The target is a bacterial ferredoxin family protein.

Target sequence: MERKEKFKGKGPGILFPIVDFNKCSGAGPCIPACPFDVFELKSINETDKKGLNWVGKLKTKFNNKKAYVVQADLCNACGLCVIACPEKAIKLKAR

Starting antibody Fv, numbered sequentially along each chain: VH: EVQLQQSGPELVQPGASVKISCKTSGYNFTRNRMHWVKQSHGKSLEWIGGIRIRRDKTSYKQSFKDKATLTVDKSSSTAYMELNSLTSEDSAVYYCATHTYVYWGQGTLVTVSA VL: DILLTQSPAILSVSPGERVSFSCRASQSVAKALHWFQQRINGSPRLLIEYIPRLFSGIPSRFSGSGSGTDFTLTINSVESEDIADYYCQQRYTLIGTFGSGTKLEIK

In silico complex, binder last:
Amino acid sequence: MERKEKFKGKGPGILFPIVDFNKCSGAGPCIPACPFDVFELKSINETDKKGLNWVGKLKTKFNNKKAYVVQADLCNACGLCVIACPEKAIKLKAR
Amino acid sequence: EVQLQQSGPELVQPGASVKISCKTSGYNFTRNRMHWVKQSHGKSLEWIGGIRIRRDKTSYKQSFKDKATLTVDKSSSTAYMELNSLTSEDSAVYYCATHTYVYWGQGTLVTVSA
Amino acid sequence: DILLTQSPAILSVSPGERVSFSCRASQSVAKALHWFQQRINGSPRLLIEYIPRLFSGIPSRFSGSGSGTDFTLTINSVESEDIADYYCQQRYTLIGTFGSGTKLEIK
Repeated sequence: MERKEKFKGKGPGILFPIVDFNKCSGAGPCIPACPFDVFELKSINETDKKGLNWVGKLKTKFNNKKAYVVQADLCNACGLCVIACPEKAIKLKAR
Repeated sequence: EVQLQQSGPELVQPGASVKISCKTSGYNFTRNRMHWVKQSHGKSLEWIGGIRIRRDKTSYKQSFKDKATLTVDKSSSTAYMELNSLTSEDSAVYYCATHTYVYWGQGTLVTVSA
Repeated sequence: DILLTQSPAILSVSPGERVSFSCRASQSVAKALHWFQQRINGSPRLLIEYIPRLFSGIPSRFSGSGSGTDFTLTINSVESEDIADYYCQQRYTLIGTFGSGTKLEIK
């Protein structure tokens, strides 16, 4: 059954999700949304924490979890993660 | 074409165990997750647990942790659910489903009778 | 766990009538609310994936609305093939809780 997708037709490995940690609240709905197990909800590491602006630091104080892209090569560019994120923290970009 | 074909109905005695299979085809089994869902007669759908197949990581609803065991055979693209220590409360139709719940198995009726 | 309460338990309508199914979540699920149809002896069929997004191949007489905690599935003009049980599901969390269900009967 073919899913209605904005990004379909480009095939695997062409687009990758990018998560903006300043916008990501750690709510995690991208995990159930992704059919290909691309994301993992993890505590933000110190390197990525240093890159946060003041909004990102505030969000991280309330919830230190962020959606990490752990298997970008599995992405089929379906766009469900973009739709599912309440903070609009996720974009699909070309390599 | 994606297909999830479950094993046939089971009529079993209380206290026994049953192992339900879910054979898949038409998609990349190991890149997906598999979920198992219980539907008792006249009742709603209840999530039992799921497995991240590539990572070999299971998760269960708390009420099913001591009841259900989820496994996979990657070489045959088949998922399994074993139910132990069956009681009449376990009589239900059991479904496997892909992670997005777009594809479901046909259901396996388990009847536990004295 | 997020609980989903559907009402009413049974809807009985005539062909061609408009019908609405209600689903209420115990906490906000944003737009991560899905709807399924299950005909007698059938497996669940996905209708709506992330309100209000109609799944591919589903007739346009089906529509979804709502956000947060209160959600509605609407059938614009009921057809005899729509006799089924209808379930909402939240996908805000990994567990993916299902609602209690609403049975649609045709008079």

All structures here are computed models, and every verdict on binding is a prediction drawn from them, not a measurement.

Suppose a variant has methionine in place of heavy-chain Tyr103 and alanine in place of light-chain Arg91. Is that a predicted upgrade for binding?

Result: No, more of a wash, so the starting design remains the running best. Hydrogen bonds to the target backbone disappear, from the tyrosine to Met1 and from the arginine to Pro32. New ones from heavy-chain Arg33 to target Ile31 and Cys34 may compensate, along with a salt bridge from heavy-chain Arg54 to target Asp73.

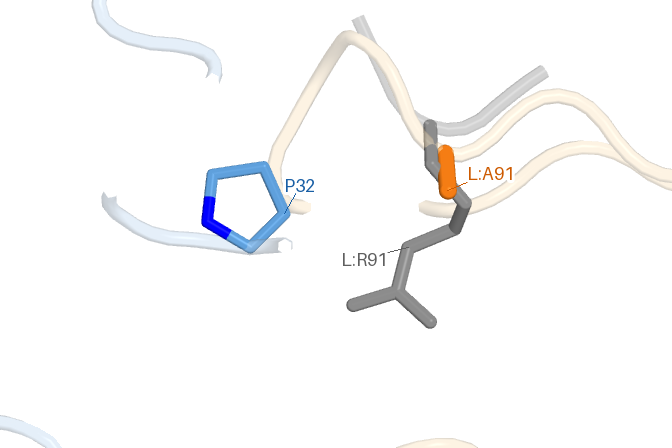
Alanine in place of light-chain Arg91 near target Pro32, with the old side chain gray, the new one orange and target residues blue. Each close-up shows one of several predicted models, with close polar atoms joined by dashes; the text goes by what most predictions agree on, which may be fewer bonds.

Does lysine in place of light-chain Glu49 make the modelled binder stickier?

Result: No, far less sticky. This framework glutamate forms a salt bridge with target Arg3, and lysine probably brings repulsion instead. The variant cannot be placed reliably on the target.

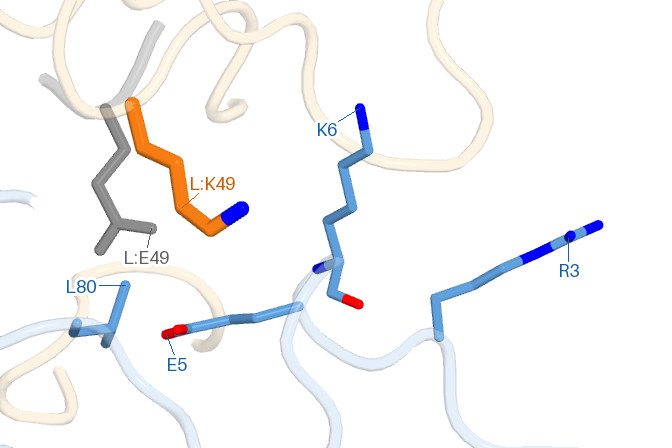
Lysine in place of light-chain Glu49, with target Arg3, Glu5, Lys6 and Leu80.

Is a variant with alanine in place of heavy-chain Arg33 and arginine in place of light-chain Tyr50 a predicted gain or loss?

Result: Seemingly a large loss, again with no trustworthy bound structure. The mutations remove a salt bridge to target Asp37 and an aromatic ring lying against the target's nonpolar Ile83 and Ala84. Either could be responsible.

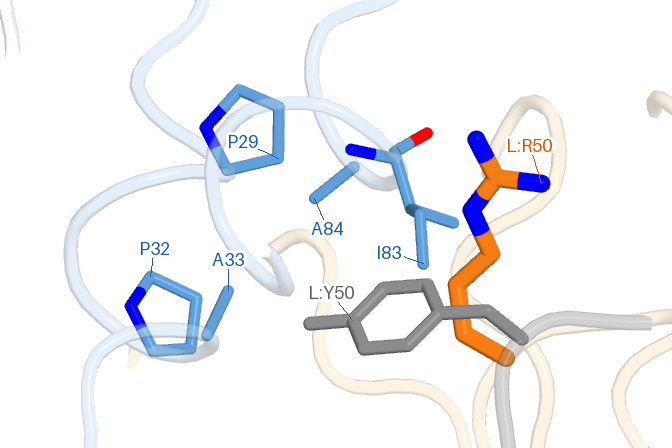
Arginine in place of light-chain Tyr50, overlaid on the earlier pose near target Pro32, Ile83 and Ala84.

Up, down or flat: predicted binding with tryptophan in place of both heavy-chain His99 and light-chain Arg53?

Result: Up, and this becomes the running best. In CDR-H3, tryptophan keeps histidine's hydrogen bond to the target's Pro32 backbone and its contacts with Pro32 and Pro35. In CDR-L2, arginine touches target Ile83, whereas tryptophan reaches Met1, Glu2 and Arg3. The broad rings plausibly bury more surface, though neither earns the credit alone. The gain comes even as heavy-chain Arg33 loses its salt bridge to target Asp37.

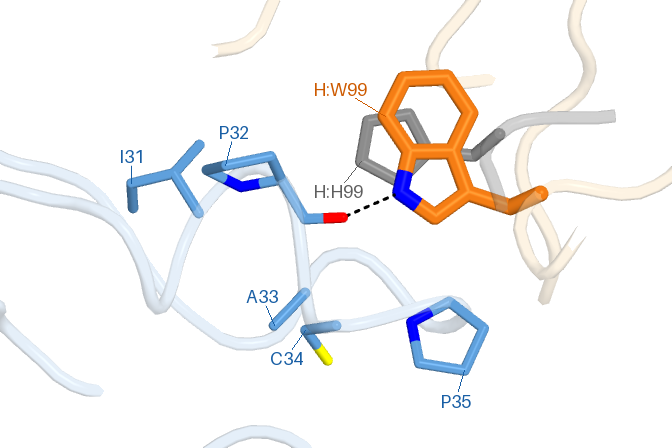
Tryptophan in place of heavy-chain His99, beside target Ile31 through Pro35.

What affinity change is expected with arginine in place of light-chain Lys31 and isoleucine in place of light-chain Leu94?

Result: None to speak of, and neither is kept. Neither lysine nor arginine engages the target consistently. Isoleucine settles against target Ile31 and Pro32, where leucine only grazes the proline, but this apparently adds little.

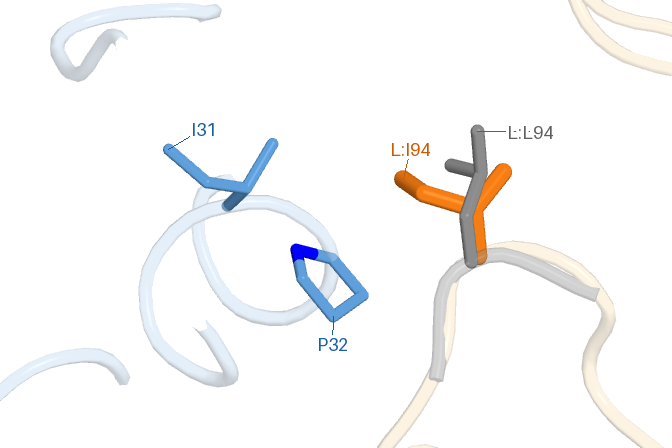
Isoleucine in place of light-chain Leu94, with target Ile31 and Pro32.

Suppose we put valine in place of heavy-chain Arg55. Would that be a predicted upgrade?

Result: No, a downgrade. This CDR-H2 arginine forms salt bridges with target Asp37 and Glu40 and rests against Gln71. Short, uncharged valine holds none of them, and neighboring heavy-chain Arg54 also loses its bridge to target Asp73.

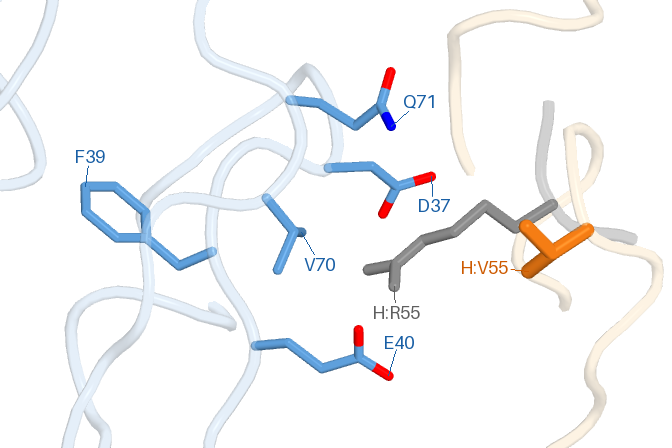
Valine in place of heavy-chain Arg55, with target Asp37, Glu40 and Gln71.

Does tyrosine in place of heavy-chain Arg55 make the binder stickier in the model?

Result: No, less sticky. Tyrosine is long enough to touch target Asp37 but cannot replace either salt bridge. Taken with valine, this suggests that the acidic patch needs positive charge as well as reach.

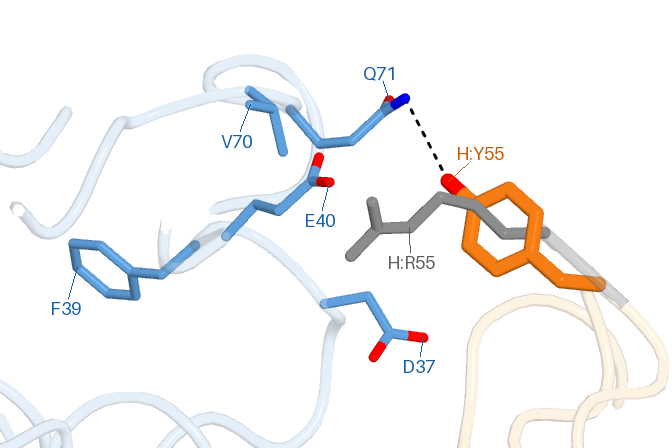
Tyrosine in place of heavy-chain Arg55, with target Asp37, Glu40 and Gln71.

Would you predict a gain or a loss from tyrosine in place of light-chain Glu49 and valine in place of light-chain Tyr92?

Result: Seemingly a large loss. The new tyrosine gives up the salt bridge to target Arg3, though it keeps contact with Leu80 and adds Phe7. In CDR-L3, valine only skims target Pro29, which the old ring covers. Losing that cover or adding bulk at light-chain 49 could explain the drop.

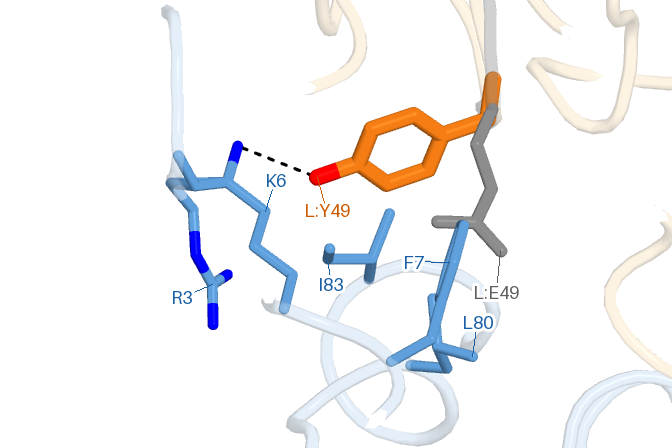
Tyrosine in place of light-chain Glu49, with target Arg3, Phe7 and Leu80.

Up, down or flat: modelled binding with lysine in place of heavy-chain Arg31 and tyrosine in place of heavy-chain Arg55?

Result: Down. Lysine keeps the charge in CDR-H1 but loses arginine's hydrogen bond to the target's Asp73 backbone and its contact with Leu74. Tyrosine again forfeits two salt bridges. Since it is unfavorable by itself, lysine's share is unclear.

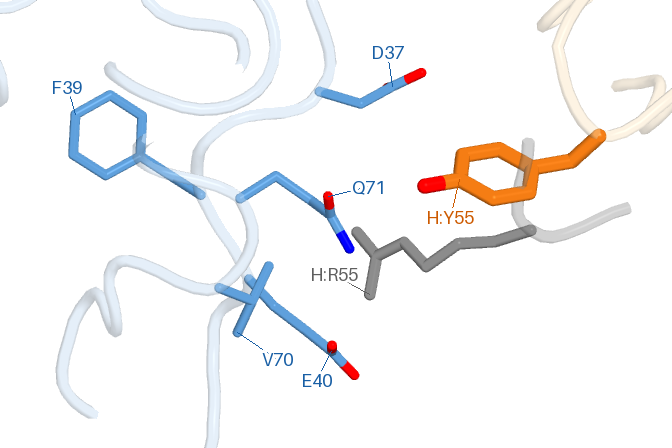
Tyrosine in place of heavy-chain Arg55, with target Asp37, Phe39, Glu40, Val70 and Gln71.

What is the expected affinity change with alanine in place of light-chain Glu49?

Result: None to speak of, so glutamate stays. The salt bridge to target Arg3 goes, while the alanine, heavy-chain Val102 and light-chain Phe55 all meet target Phe7. The bridge thus looks replaceable, and lysine's penalty probably reflects its own charge or length.

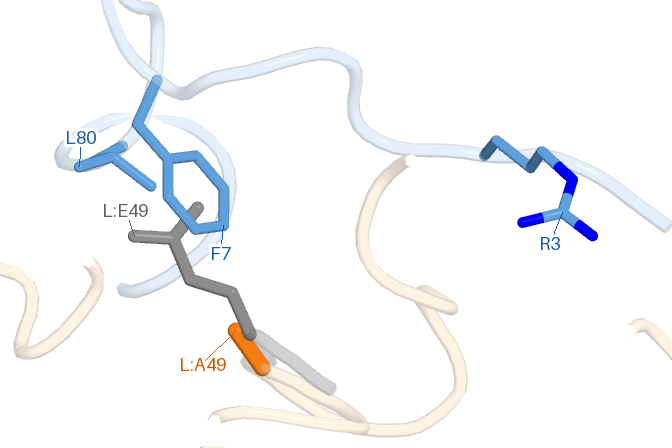
Alanine in place of light-chain Glu49, with target Arg3, Phe7 and Leu80.

Suppose a variant has lysine in place of light-chain Glu49 and isoleucine in place of light-chain Tyr50. Is an upgrade predicted?

Result: No, a large downgrade. The binder shifts on the target, the bridge to target Arg3 is gone, and isoleucine keeps none of tyrosine's contacts with target Leu80, Ile83 and Ala84. Lysine alone is already very costly, so isoleucine cannot be judged separately.

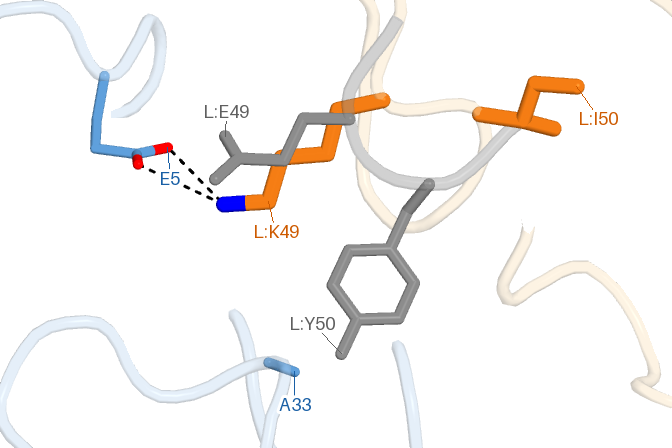
Lysine and isoleucine in place of light-chain Glu49 and Tyr50, with the old binder overlaid on the new pose near target Glu5 and Ala33.

Is leucine in place of light-chain Phe55 predicted to make the binder stickier?

Result: Yes, stickier, and it joins the running best. Phenylalanine has no lasting target contact at this stage, whereas leucine nestles against target Met1. Light-chain Trp53 leaves the target's first three residues and picks up Lys6, and light-chain Tyr50 gains target Ala33. The smaller nonpolar side chain may let the target's N-terminus settle better against CDR-L2.

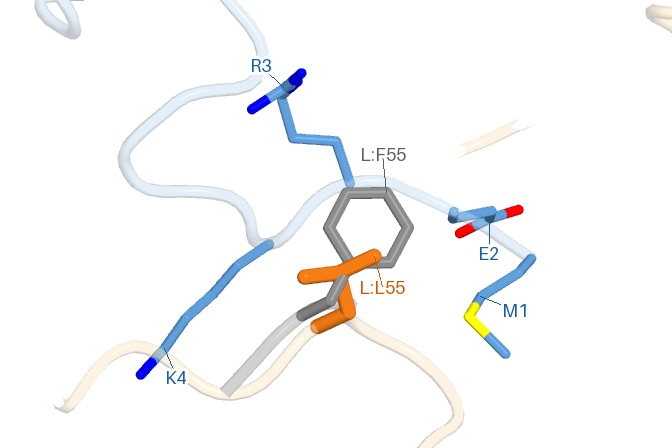
Leucine in place of light-chain Phe55, with target Met1 through Lys4.

Is the model's verdict a gain or a loss for glycine in place of heavy-chain Arg54 and leucine in place of light-chain Trp53?

Result: Seemingly a loss. Glycine gives up a salt bridge to target Asp73 and contact with Leu74. Tryptophan spans target Lys4, Lys6 and Phe7, while leucine touches only Ile83. Both sites lose contacts, so either may contribute.

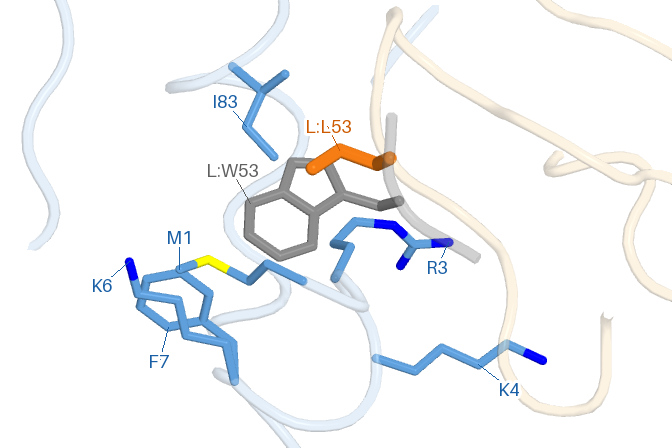
Leucine in place of light-chain Trp53, with target Lys4, Lys6, Phe7 and Ile83.

Up, down or flat: computed binding with proline in place of heavy-chain Thr58 and glutamate in place of light-chain Leu94?

Result: Flat, and neither is carried forward. Threonine and proline both stay clear of the target, and glutamate, like leucine, merely brushes target Pro32. These peripheral positions seem tolerant.

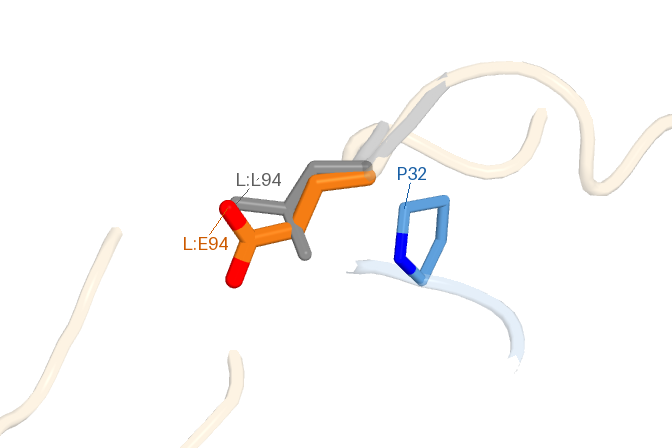
Glutamate in place of light-chain Leu94, near target Pro32.

What affinity change is expected with tryptophan in place of heavy-chain Tyr103 and alanine in place of light-chain Ser56?

Result: An increase, and both enter the running best. The tyrosine by now hardly reaches target Met1, but tryptophan hydrogen-bonds to its backbone. Alanine retains serine's backbone-to-backbone bond with target Glu2, which needs no hydroxyl. Heavy-chain Trp99 trades its bond to target Pro32 for one to Arg3, and heavy-chain Val102 gains target Met1. A closer grip on the N-terminus probably explains the pair's benefit.

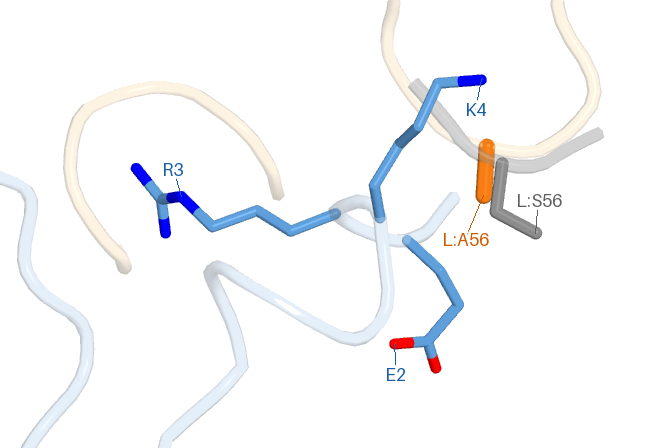
Alanine in place of light-chain Ser56, with target Glu2, Arg3 and Lys4.

Suppose we put glutamate in place of heavy-chain Trp99. Would the model call that an upgrade?

Result: No, a large downgrade. Tryptophan lies against target Arg3, Lys8 and Pro35, and its backbone hydrogen-bonds to Arg3. Glutamate keeps only the proline contact, and heavy-chain Thr100 also loses its bond to target Arg3. Despite the positive charges nearby, this site seems to favor a broad ring over an acid.

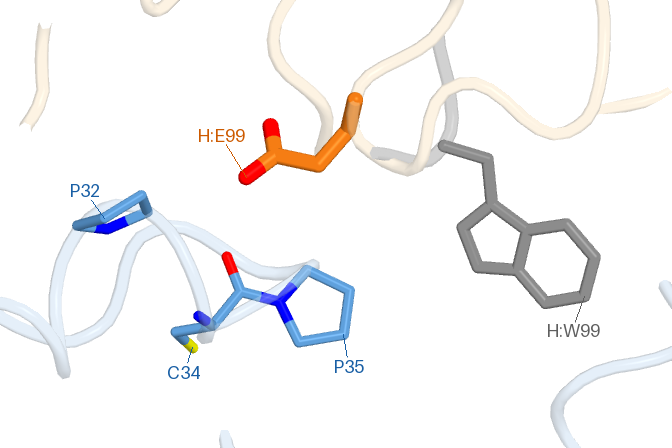
Glutamate in place of heavy-chain Trp99, with the old binder overlaid on the new pose near target Pro32, Cys34 and Pro35.

Does proline in place of heavy-chain Val102 make the modelled binder stickier?

Result: No, far less sticky. Valine sits against target Met1 and Arg3, while proline scarcely meets Met1. Heavy-chain Trp99 lets go of target Arg3 too, suggesting that proline's constrained backbone distorts CDR-H3.

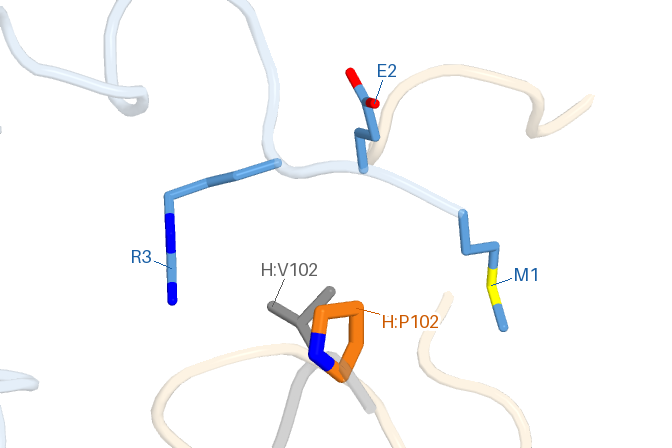
Proline in place of heavy-chain Val102, with target Met1, Glu2 and Arg3.

Would you expect a gain or a loss in affinity from methionine in place of heavy-chain Arg31?

Result: Seemingly a loss. Both side chains touch target Leu74, and the only contact lost is between heavy-chain Val102 and target Arg3, so contacts explain little. Arginine's charge may help near the target's acidic residues.

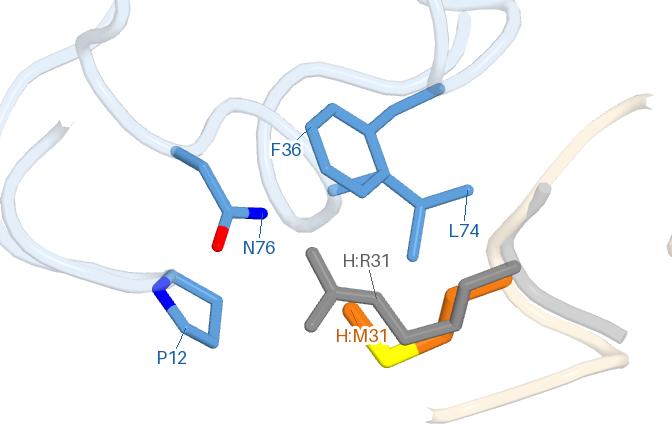
Methionine in place of heavy-chain Arg31, with target Pro12, Phe36, Leu74 and Asn76.

The best design overall carries heavy-chain Trp99 and Trp103 with light-chain Trp53, Leu55 and Ala56. It is predicted to bind far better than the starting design, and its interface is modelled with confidence.

Final sequence: VH: EVQLQQSGPELVQPGASVKISCKTSGYNFTRNRMHWVKQSHGKSLEWIGGIRIRRDKTSYKQSFKDKATLTVDKSSSTAYMELNSLTSEDSAVYYCATWTYVWWGQGTLVTVSA VL: DILLTQSPAILSVSPGERVSFSCRASQSVAKALHWFQQRINGSPRLLIEYIPWLLAGIPSRFSGSGSGTDFTLTINSVESEDIADYYCQQRYTLIGTFGSGTKLEIK

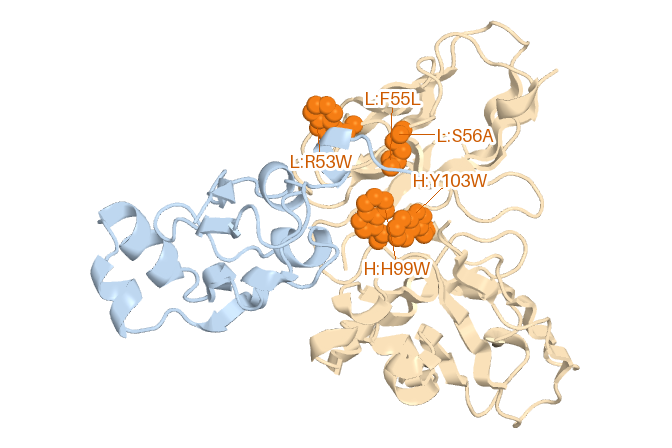
The final complex, with the target pale blue, the binder pale orange and the side chains that differ from the start as orange spheres.

For this target, the predictions favor positive charge facing its acidic Asp37, Glu40 and Asp73. Heavy-chain arginines 52, 54 and 55 supply it, with the clearest evidence at 55, and heavy-chain 31 also does best as arginine. Around the target's N-terminal stretch, they favor aromatic and nonpolar side chains: tryptophan at heavy-chain 99, which also covers target Pro35, valine at heavy-chain 102 and leucine at light-chain 55. The tryptophans at heavy-chain 103 and light-chain 53, and the light-chain tyrosines 50 and 92 over target Ile83 and Pro29, look useful but are tested only alongside other mutations.

Light-chain 49 accepts glutamate or alanine, and light-chain 94 appears permissive. The models argue against lysine at light-chain 49, glutamate at heavy-chain 99, proline at heavy-chain 102 and uncharged replacements for heavy-chain Arg55.